Q: What surface of the target, archaeal 30S ribosomal protein S8, does this antibody Fv cover?

A: Mainly an exposed loop and the helix beside it, a patch rich in aromatic side chains and bordered by charged ones. All structures and outcomes here are model predictions, with no experiment behind them.

Q: The target sequence is: MLHDPLADAISAVRNAEKAGKRECTIGKNSKMIREVLARMQETGYIEKFEVADTARGGKIKVLLSGKINDCKVIVPRYFVKKDEYEQWEKQFLPASGVGILLVSTSKGLASHRDVRGKLGGALVAYVY

The starting Fv is: VH: QVQLVQSGAEVKKPGASVKVSCRASGYTYKKYAVSWVRQAPGQGLEWMGWIIFNSEPTDYSQKLQGRVTMTTDTSTNTVYMELRTLQSDDTAVYYCARDDLGGDDGDYYGGMDVWGQGTTVTVSS VL: DVVMTQSPLSLPVTLGQPASISCRSSQSLDDEFVQSYLNWFQQGPGQSPRRLIYKISNRDSGVPDRFSGSGSGTDFTLKISRVEAEDVGVYYCMQFYRNVVTFGGGTKVEIK

This is the structural model for those sequences.
């Protein structure tokens, strides 16, 4: 757990949402963390996030919308074929059409909704 | 205290099939995968495949593709591994091992964190 | 397919001394969006394997702090800072890449 900044970041978001907080701060600023937050913002699971540029690597402030029921990383990162997303939805998401799987593809990090039937990739996290 | 309890030892003739069960107890979450790993006498560990519980995506080792089938029974938290067309070099201890894919308890899971006791399969004429 | 090469194959150690086990993959397990997934297992005589380390360096609950894992790219190491009698057994590395699991060949640790 000490060596996975993405898992730490997603846990911070989940814990703050469960506590009913309006925001949380993520102490690590990485491209993967920013891409995950961007996809969550685009789908309405967070309101927004901002990077504070500091001499020590920066921090990320996340504004919460209260719309997250659960979010976690997926370990290991299972590879999913373009036509197999439904089985993985059943595994991680509570119902058809609810939530998103975040997928690392050859074209970048995407929601499974945007790549279903088009592009496979490695499962990174879920949100719902 | 998650336990994986496997079915008992089997003795088979070449050409037969074997079906080994692996039942989870003390585990109430539905989000896990099961890998099957075998170990021939005096040899190392050989991965056979994995199956995702509940939705049943699978992948099998290339060596065993076509001879192995893994299935689940969600009502009993049980996974089955069937190996067909047995030969003498299939004699091994067969283990199931769990990946916890995002249970409620923590942040890091997976990677065969819990192992069954093993099932000895002997193939002899 | 990724090939995992362990060394040494046999490691006789004096009680209380350090031990170091190497695992090398045939290709890098890292990229920008895919992280290395490498675990270490211990198998005592007549026992099922037991996970010691997951995701390179994370100790499982109940694993003594004399065990540590490190590495990146193609080179990974399990260290035992002071070998105890209960550490006898065979140690395996394991990787997961694109849905395929591969074990190293094993390193037998024994007390000399």
């Amino acid at each position: 757990m000490l060596h996975d900044p993405l898992a730490d970041a997603i846990s911070a978001v989940r814990n703050a949402e469960k506590a009913g907080k309006r925001e949380c701060t993520i102490g690590k600023n990485s491209k993967m963390i920013r891409e995950v937050l961007a996809r969550m913002q685009e789908t309405g699971y967070i309101e927004k996030f901002e990077v504070a540029d500091t001499a020590r690597g920066g921090k990320i402030k996340v504004l919460l919308s209260g719309k997250i029921n659960d979010c976690k990383v997926i370990v290991p990162r299972y590879f999913v074929k373009k036509d197999e997303y439904e089985q993985w939805e059943k595994q991680f998401l509570p119902a058809s059409g609810v939530g998103i799987l975040l997928v690392s593809t050859s074209k970048g990090l995407a929601s499974h909704r945007d790549v279903r039937g088009k592009l496979g990739g490695a499962l990174v996290a879920y949100v719902y | 205290q998650v336990q994986l309890v496997q079915s008992g030892a089997e003795v088979k003739k070449p050409g037969a099939s074997v079906k080994v069960s692996c039942r989870a107890s003390g585990y109430t979450y539905k989000k896990y995968a099961v890998s099957w790993v075998r170990q021939a006498p005096g040899q190392g560990l050989e991965w056979m495949g994995w199956i995702i519980f509940n939705s049943e995506p699978t992948d099998y080792s290339q060596k065993l593709q076509g001879r192995v089938t893994m299935t689940t029974d969600t009502s009993t938290n049980t996974v089955y591994m069937e190996l067909r067309t047995l030969q003498s070099d299939d004699t091994a201890v067969y283990y199931c091992a769990r990946d916890d894919l995002g249970g409620d308890d923590g942040d890091y899971y997976g990677g065969m964190d819990v192992w069954g006791q093993g099932t000895t399969v002997t193939v002899s004429s | 397919d990724v090939v995992m090469t362990q060394s040494p194959l046999s490691l006789p150690v004096t009680l209380g001394q350090p031990a170091s086990i190497s695992c090398r993959s045939s290709q890098s397990l890292d990229d920008e969006f895919v992280q290395s997934y490498l675990n270490w297992f211990q198998q005592g005589p007549g026992q099922s394997p037991r996970r010691l380390i997951y995701k390179i360096s994370n100790r499982d609950s109940g694993v003594p702090d004399r065990f540590s894992g490190s590495g990146s790219g193609t080179d990974f190491t399990l260290k035992i800072s002071r070998v105890e009698a209960e550490d006898v057994g065979v140690y395996y590395c394991m990787q997961f890449y694109r849905n395929v699991v591969t074990f190293g060949g094993g390193t037998k640790v024994e007390i000399k």

Where do the chains sit?

A: Numbering runs sequentially along each chain, with H: and L: marking heavy and light residues and no prefix for the target. H:Trp50, H:Ile52, H:Pro57 and H:Leu101 gather around loop residue Tyr78 and helix residues Gln87, Trp88, Gln91 and Phe92. The light chain follows the loop from Val75 to Phe79, and L:Lys55 forms a salt bridge with Asp4. Each step is compared with the reference, the best design so far.

Q: What happens to predicted binding if we go with L:Glu32Asp and L:Val34Leu?

A: Nothing really; it's roughly unchanged. In CDR-L1, the glutamate only grazes Lys31 and Met32, and the valine grazes Arg77. Neither replacement holds a lasting contact, but there seems little to lose. The starting design remains the reference.

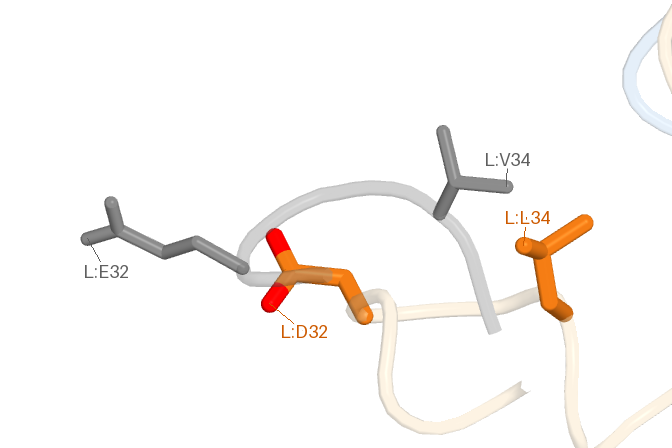
L:Glu32Asp and L:Val34Leu, with old side chains gray and new ones orange; target residues, blue in these close-ups, are too distant to appear here. Each close-up shows one of several predicted models, with close polar atoms joined by dashes; the discussion ignores those that don't recur across predictions.

Q: What is the expected affinity change for the H:Leu101Ile, H:Gly102Val variant?

A: An increase. In CDR-H3, isoleucine keeps leucine's packing on Tyr78 and Phe92, adds Gln91 and forms a backbone hydrogen bond with Val75. Valine rests against Lys72 and Phe92, whereas glycine only brushes Lys72 and Tyr126. H:Gly103 also gains a backbone bond with Val73. Beta-branched residues favor extended backbones, so the pair may help the loop lie along the target's strand. Both enter the reference.

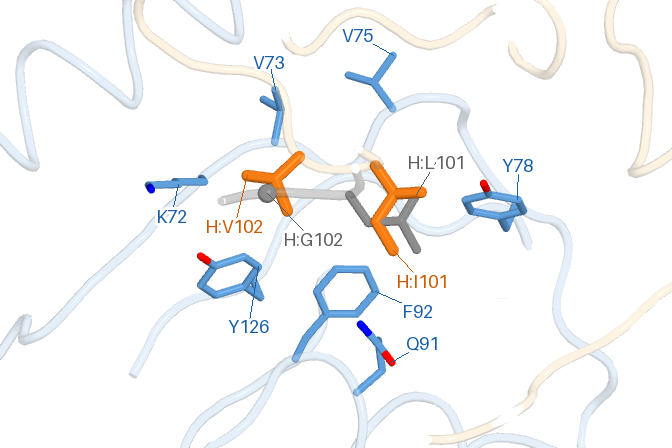
H:Leu101Ile and H:Gly102Val with Lys72, Val73, Val75, Tyr78, Gln91 and Phe92.

Q: How does combining H:Ser55Ile and L:Phe33Leu change affinity for the target?

A: Probably lowers it. Isoleucine in CDR-H2 lies against Gln87, Lys90 and Gln91, but cannot make serine's hydrogen bond to Gln91, and H:Pro57 loses Gln87. In CDR-L1, the phenylalanine ring, by now resting on Ala122, gives way to a leucine that only skims the surface. Either loss could matter, and neither replacement is kept.

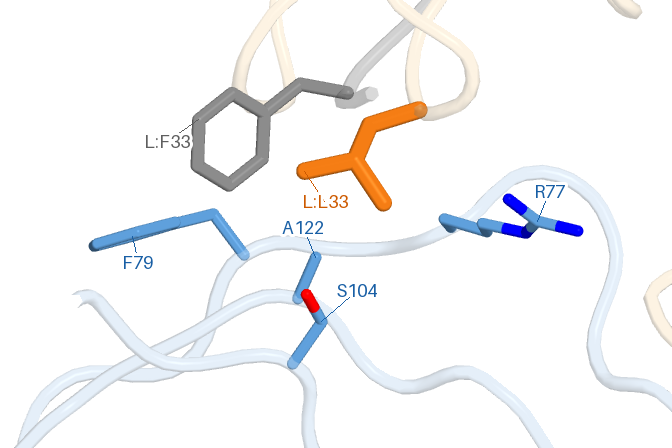
L:Phe33Leu with Arg77, Phe79, Ser104 and Ala122.

Q: What happens if we go with H:Ile101Leu and L:Glu32Leu?

A: Predicted binding gets weaker. H:Leu101 keeps all of isoleucine's partners, while L:Leu32 retains the glutamate's backbone bond to Arg77 and adds packing on Met32. The contacts don't explain the decline, and the reference stands.

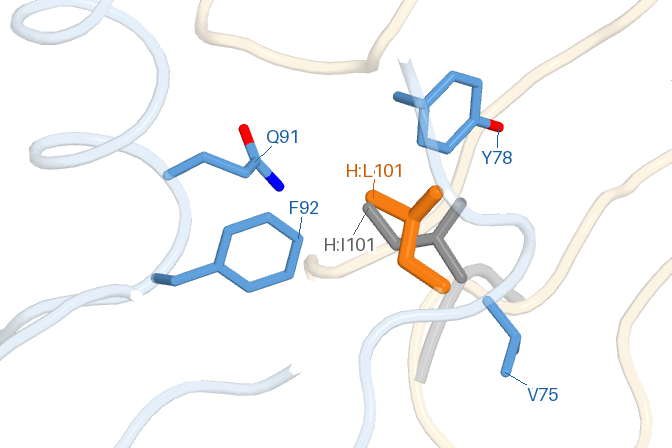
H:Ile101Leu with Val75, Tyr78, Gln91 and Phe92.

Q: What is the expected affinity change with H:Asp104Asn and H:Tyr109Val?

A: None to speak of. The neutral asparagine gives up aspartate's salt bridges with Arg14 and Lys72, and valine loses tyrosine's faint contact with Val75. Exposed salt bridges compete with water, which may be why these CDR-H3 replacements together cost so little. They are not carried forward.

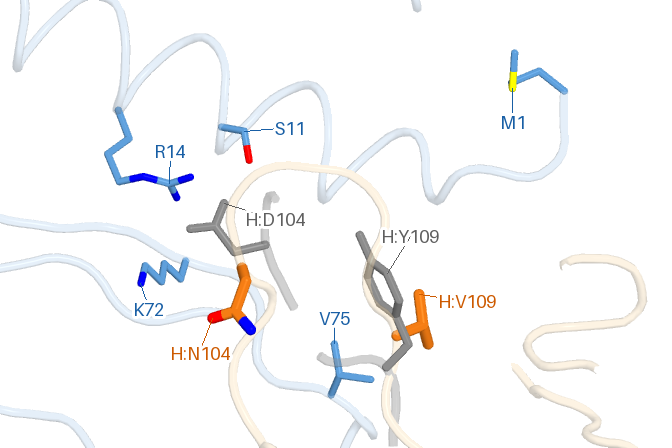
H:Asp104Asn and H:Tyr109Val with Ser11, Arg14, Lys72 and Val75.

Q: How does L:Phe96Tyr change affinity?

A: Probably lowers it. This CDR-L3 phenylalanine sits against Pro76 and Tyr78, and tyrosine keeps only Pro76. The sole chemical difference is a hydroxyl, which suggests that this spot accommodates a plain ring better than a longer one with a polar tip. Phenylalanine stays.

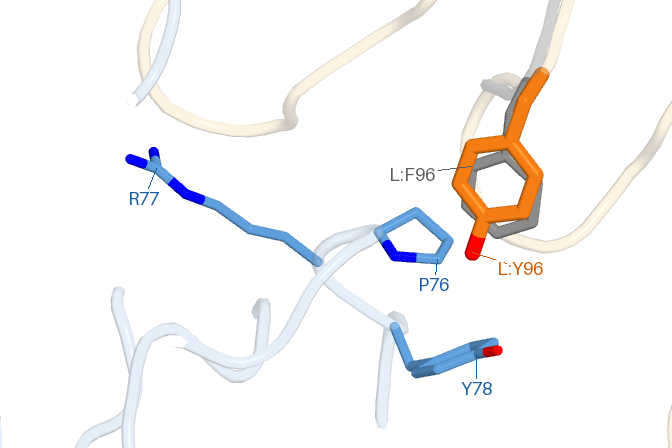
L:Phe96Tyr with Pro76, Arg77 and Tyr78.

Q: What happens to binding with H:Pro57Asp?

A: It is predicted to get much weaker. The CDR-H2 proline lies against Gln87 and Trp88. With aspartate, the complex cannot be modelled reliably, so there are no new contacts to interpret. A plausible cause is the cost of putting a negative charge against the tryptophan's nonpolar ring. Proline is retained.

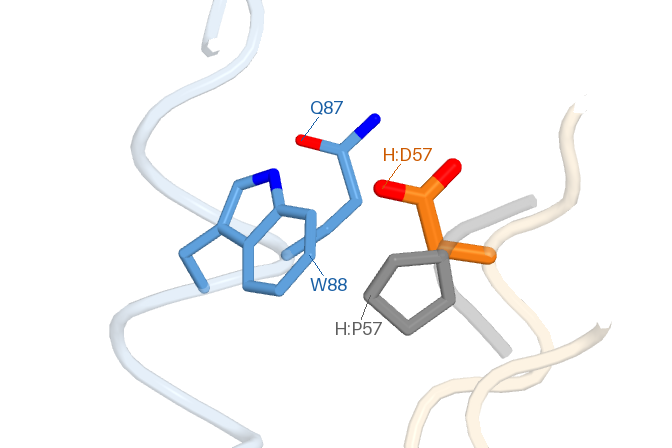
H:Pro57Asp with Gln87 and Trp88.

Q: What is the expected affinity change for H:Asp105Ser with L:Phe33Tyr?

A: An increase. Serine in CDR-H3 trades a salt bridge with Arg14 for hydrogen bonds to Asp8 and Ser11, and a neutral hydroxyl should suit the acidic Asp8 better than another carboxylate. Position L:33 exchanges packing on Ala122 for a backbone hydrogen bond to Ser104. Their separate contributions are unknown, and both join the reference.

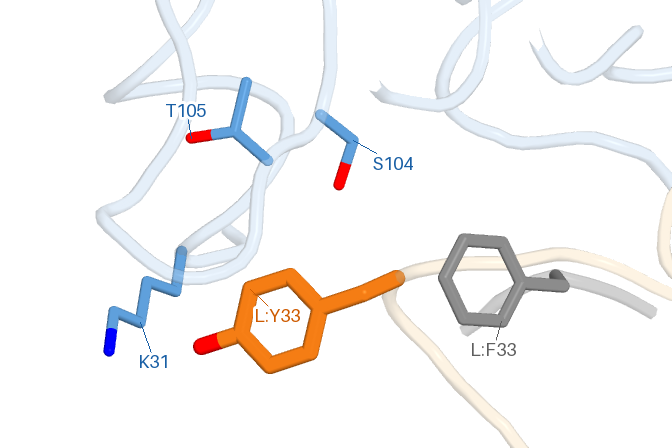
L:Phe33Tyr with Lys31, Ser104 and Thr105.

Q: How does H:Asn54Gly change affinity for the target?

A: Probably raises it. The asparagine has no stable contact, and glycine only just reaches Gln91, so direct contacts explain little. Glycine permits backbone angles that other residues find difficult, and it may let CDR-H2 settle against the helix. It becomes part of the reference.

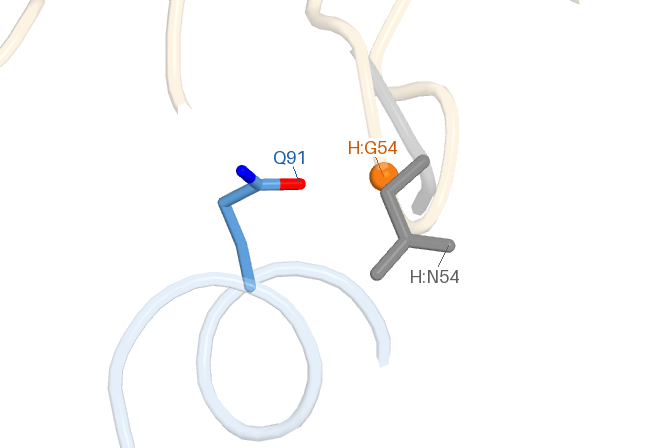
H:Asn54Gly with Gln91.

Q: What happens if we go with H:Gly106Asp and L:Arg98Ser?

A: Binding gets weaker in the prediction. Position H:106 stays clear of the target either way, but serine in CDR-L3 loses arginine's packing on Phe79. Elsewhere, H:Lys31 gains Phe92 and L:Tyr33 replaces L:Gln35 against Arg77, while H:Ser105 loses its bond to Asp8 and L:Glu32 approaches the like-charged Asp4. Uncovering Phe79 and introducing repulsion could both contribute. The pair is dropped.

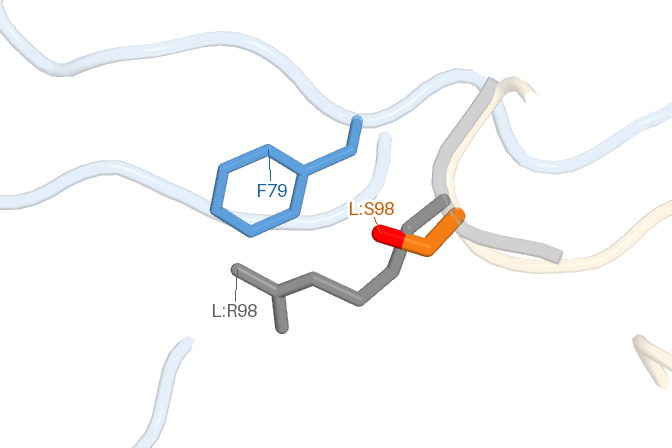
L:Arg98Ser with Phe79.

Q: What is the expected affinity change for H:Ile101Arg?

A: A large decrease. Arginine touches Val75 and hydrogen-bonds to its backbone, but abandons Tyr78, Gln91 and Phe92. H:Val102 loses Phe92, H:Gly103 loses Val73, and H:Ser55 loses its backbone bond to Gln91, despite new contacts from H:Asp104 and H:Tyr108. A long, charged side chain apparently fits this aromatic patch poorly and displaces its neighbors. Isoleucine stays.

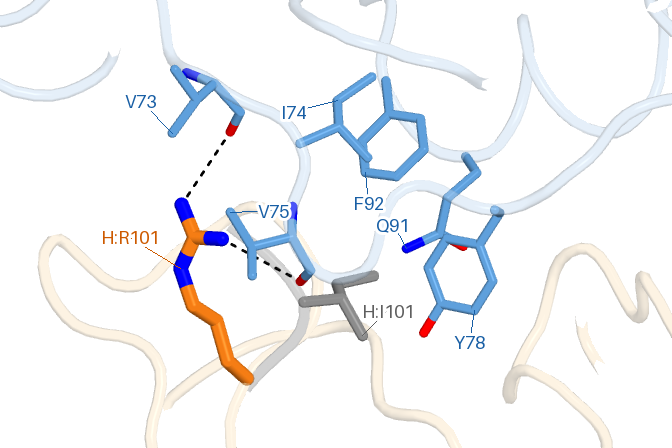
H:Ile101Arg with Val73, Val75, Tyr78, Gln91 and Phe92.

Q: How does pairing H:Ile101Val with H:Gly110Asp change affinity?

A: Probably lowers it. Valine preserves the backbone bond with Val75 and the packing on Tyr78 and Phe92 but, one carbon smaller, misses Gln91. Aspartate loses glycine's slight touch on Val75 and finds no partner. The cause could be looser packing, the added charge or reduced loop flexibility. The reference is unchanged.

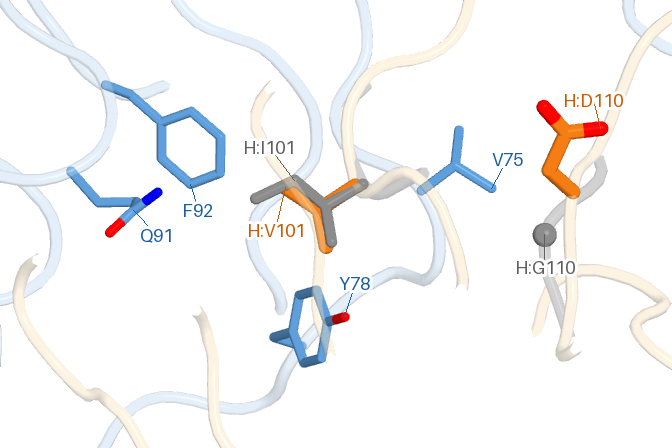
H:Ile101Val and H:Gly110Asp with Val75, Tyr78, Gln91 and Phe92.

Q: What happens to binding with H:Ile101Arg and H:Asp104Glu together?

A: It is predicted to weaken sharply. Arginine merely grazes Val75 and Pro76, leaving the aromatic patch. Glutamate forms a salt bridge with Lys72 in place of aspartate's links to Ser11 and Arg14, and hydrogen bonds from H:Ser55, H:Gly103 and H:Ser105 disappear. Since arginine alone gives a similar outcome, it is the likely cause. Neither is adopted.

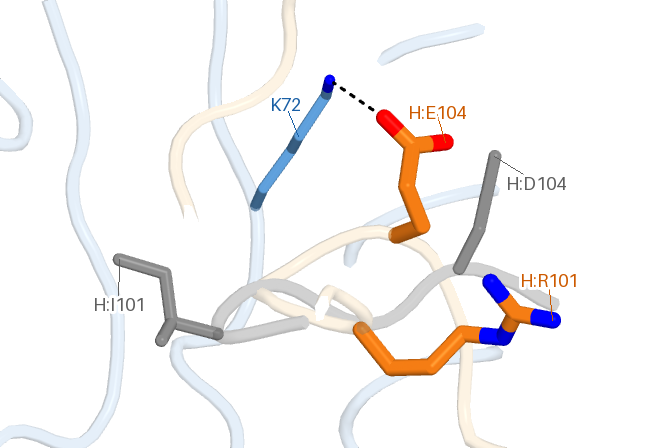
H:Ile101Arg and H:Asp104Glu with Lys72.

Q: What is the expected affinity change for H:Pro57Leu with L:Tyr33Leu?

A: None to speak of. H:Leu57 covers Gln87, Trp88 and Gln91 just as proline does, suggesting that nonpolar character matters more there than the ring. L:Leu33 rests on Ala122 instead of tyrosine's Ser104 and Thr105. H:Ser55 loses its bonds to Gln91, perhaps offset by new packing of H:Lys31 on Phe92 and H:Val102 on Tyr126. The reference holds.

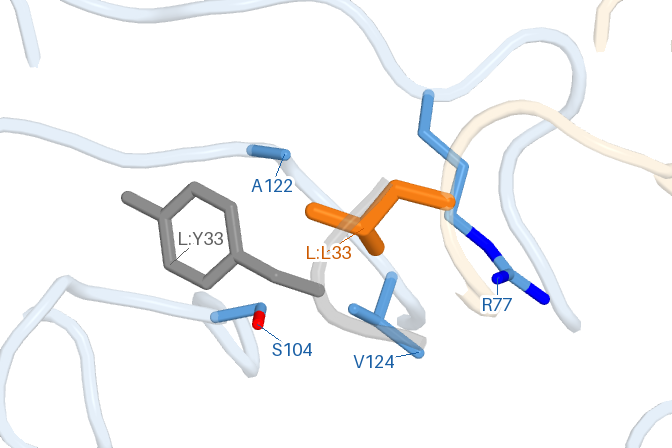
L:Tyr33Leu with Arg77, Ser104, Ala122 and Val124.

Q: How does H:Gly106Ala with L:Tyr33Trp change affinity?

A: Probably raises it. Tryptophan keeps Ser104, leaves Thr105 and spreads across Met32, Glu35, Leu109 and Val124, a largely nonpolar surface suited to its broad ring. Nearby, L:Glu32 gains Met32, and L:Ser36 engages Pro76 and the Arg77 backbone. L:Gln35 loses Arg77, and H:Ser105 loses its bond to Asp8. The contacts point toward tryptophan, though alanine, which has no steady contact, could help by shaping CDR-H3. Both enter the reference.

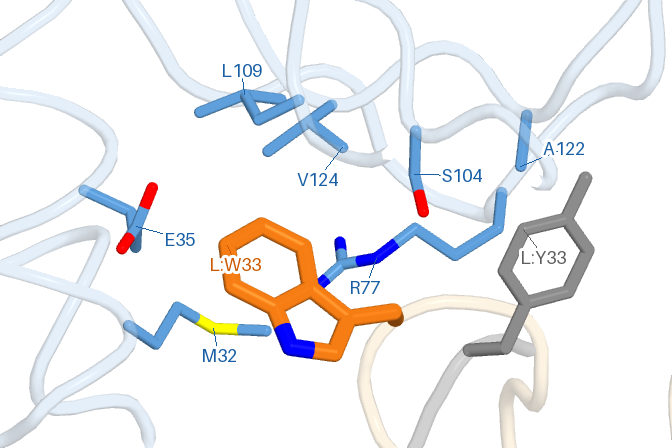
L:Tyr33Trp with Met32, Glu35, Ser104, Leu109, Ala122 and Val124.

Q: What happens if we go with H:Ser55Asn and H:Val102Ile?

A: Predicted binding gets much weaker. Serine sits in a web of hydrogen bonds with Gln87 and Gln91, whereas asparagine engages only Lys90. Isoleucine keeps Lys72 but swaps Phe92 for Tyr126. H:Lys31 and L:Gln35 gain contacts, but H:Glu56 loses Gln87, L:Trp33 loses Val124 and L:Ser36 loses Pro76. Either larger side chain may be disturbing a close fit, and neither is kept.

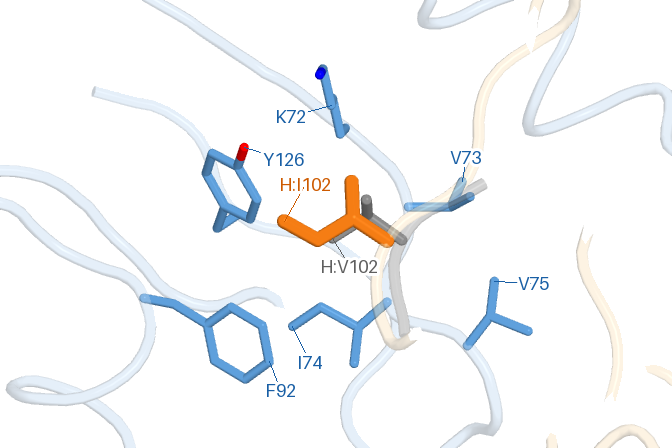
H:Val102Ile with Lys72, Val73, Val75, Phe92 and Tyr126.

Q: Which design comes out best overall?

A: The one carrying H:Asn54Gly, H:Leu101Ile, H:Gly102Val, H:Asp105Ser, H:Gly106Ala and L:Phe33Trp. It is predicted to bind far better than the start, with a confidently modelled interface.

Its sequence is: VH: QVQLVQSGAEVKKPGASVKVSCRASGYTYKKYAVSWVRQAPGQGLEWMGWIIFGSEPTDYSQKLQGRVTMTTDTSTNTVYMELRTLQSDDTAVYYCARDDIVGDSADYYGGMDVWGQGTTVTVSS VL: DVVMTQSPLSLPVTLGQPASISCRSSQSLDDEWVQSYLNWFQQGPGQSPRRLIYKISNRDSGVPDRFSGSGSGTDFTLKISRVEAEDVGVYYCMQFYRNVVTFGGGTKVEIK

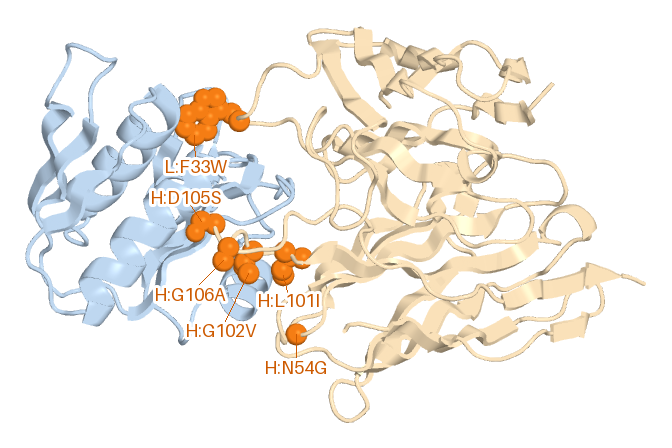
The whole final complex, with the target pale blue, the binder pale orange and side chains that differ from the start as orange spheres.

Q: What does this target want from a binder?

A: The predictions favor nonpolar cover for Tyr78, Trp88 and Phe92, supplied by H:Trp50, H:Ile52, H:Pro57, H:Ile101 and H:Val102. Beta-branched residues at H:101 and H:102 accompany backbone pairing with Val73 and Val75. Along the helix, they favor glycine at H:54 and a small hydrogen-bonding serine at H:55, facing Gln87 and Gln91.

On the light chain, they favor phenylalanine at L:96 against Pro76 and Tyr78, a long side chain at L:98 over Phe79, and tryptophan at L:33 reaching Met32, Leu109 and Val124. The preferences at H:55, H:102, L:33 and L:98 are less certain because they come from paired replacements, and the salt bridges from H:104 look dispensable.

The clearest things to avoid, by these predictions, are arginine at H:101, aspartate at H:57 and an added hydroxyl at L:96, all of which bring charge or polarity to places that pack against the target's aromatic rings.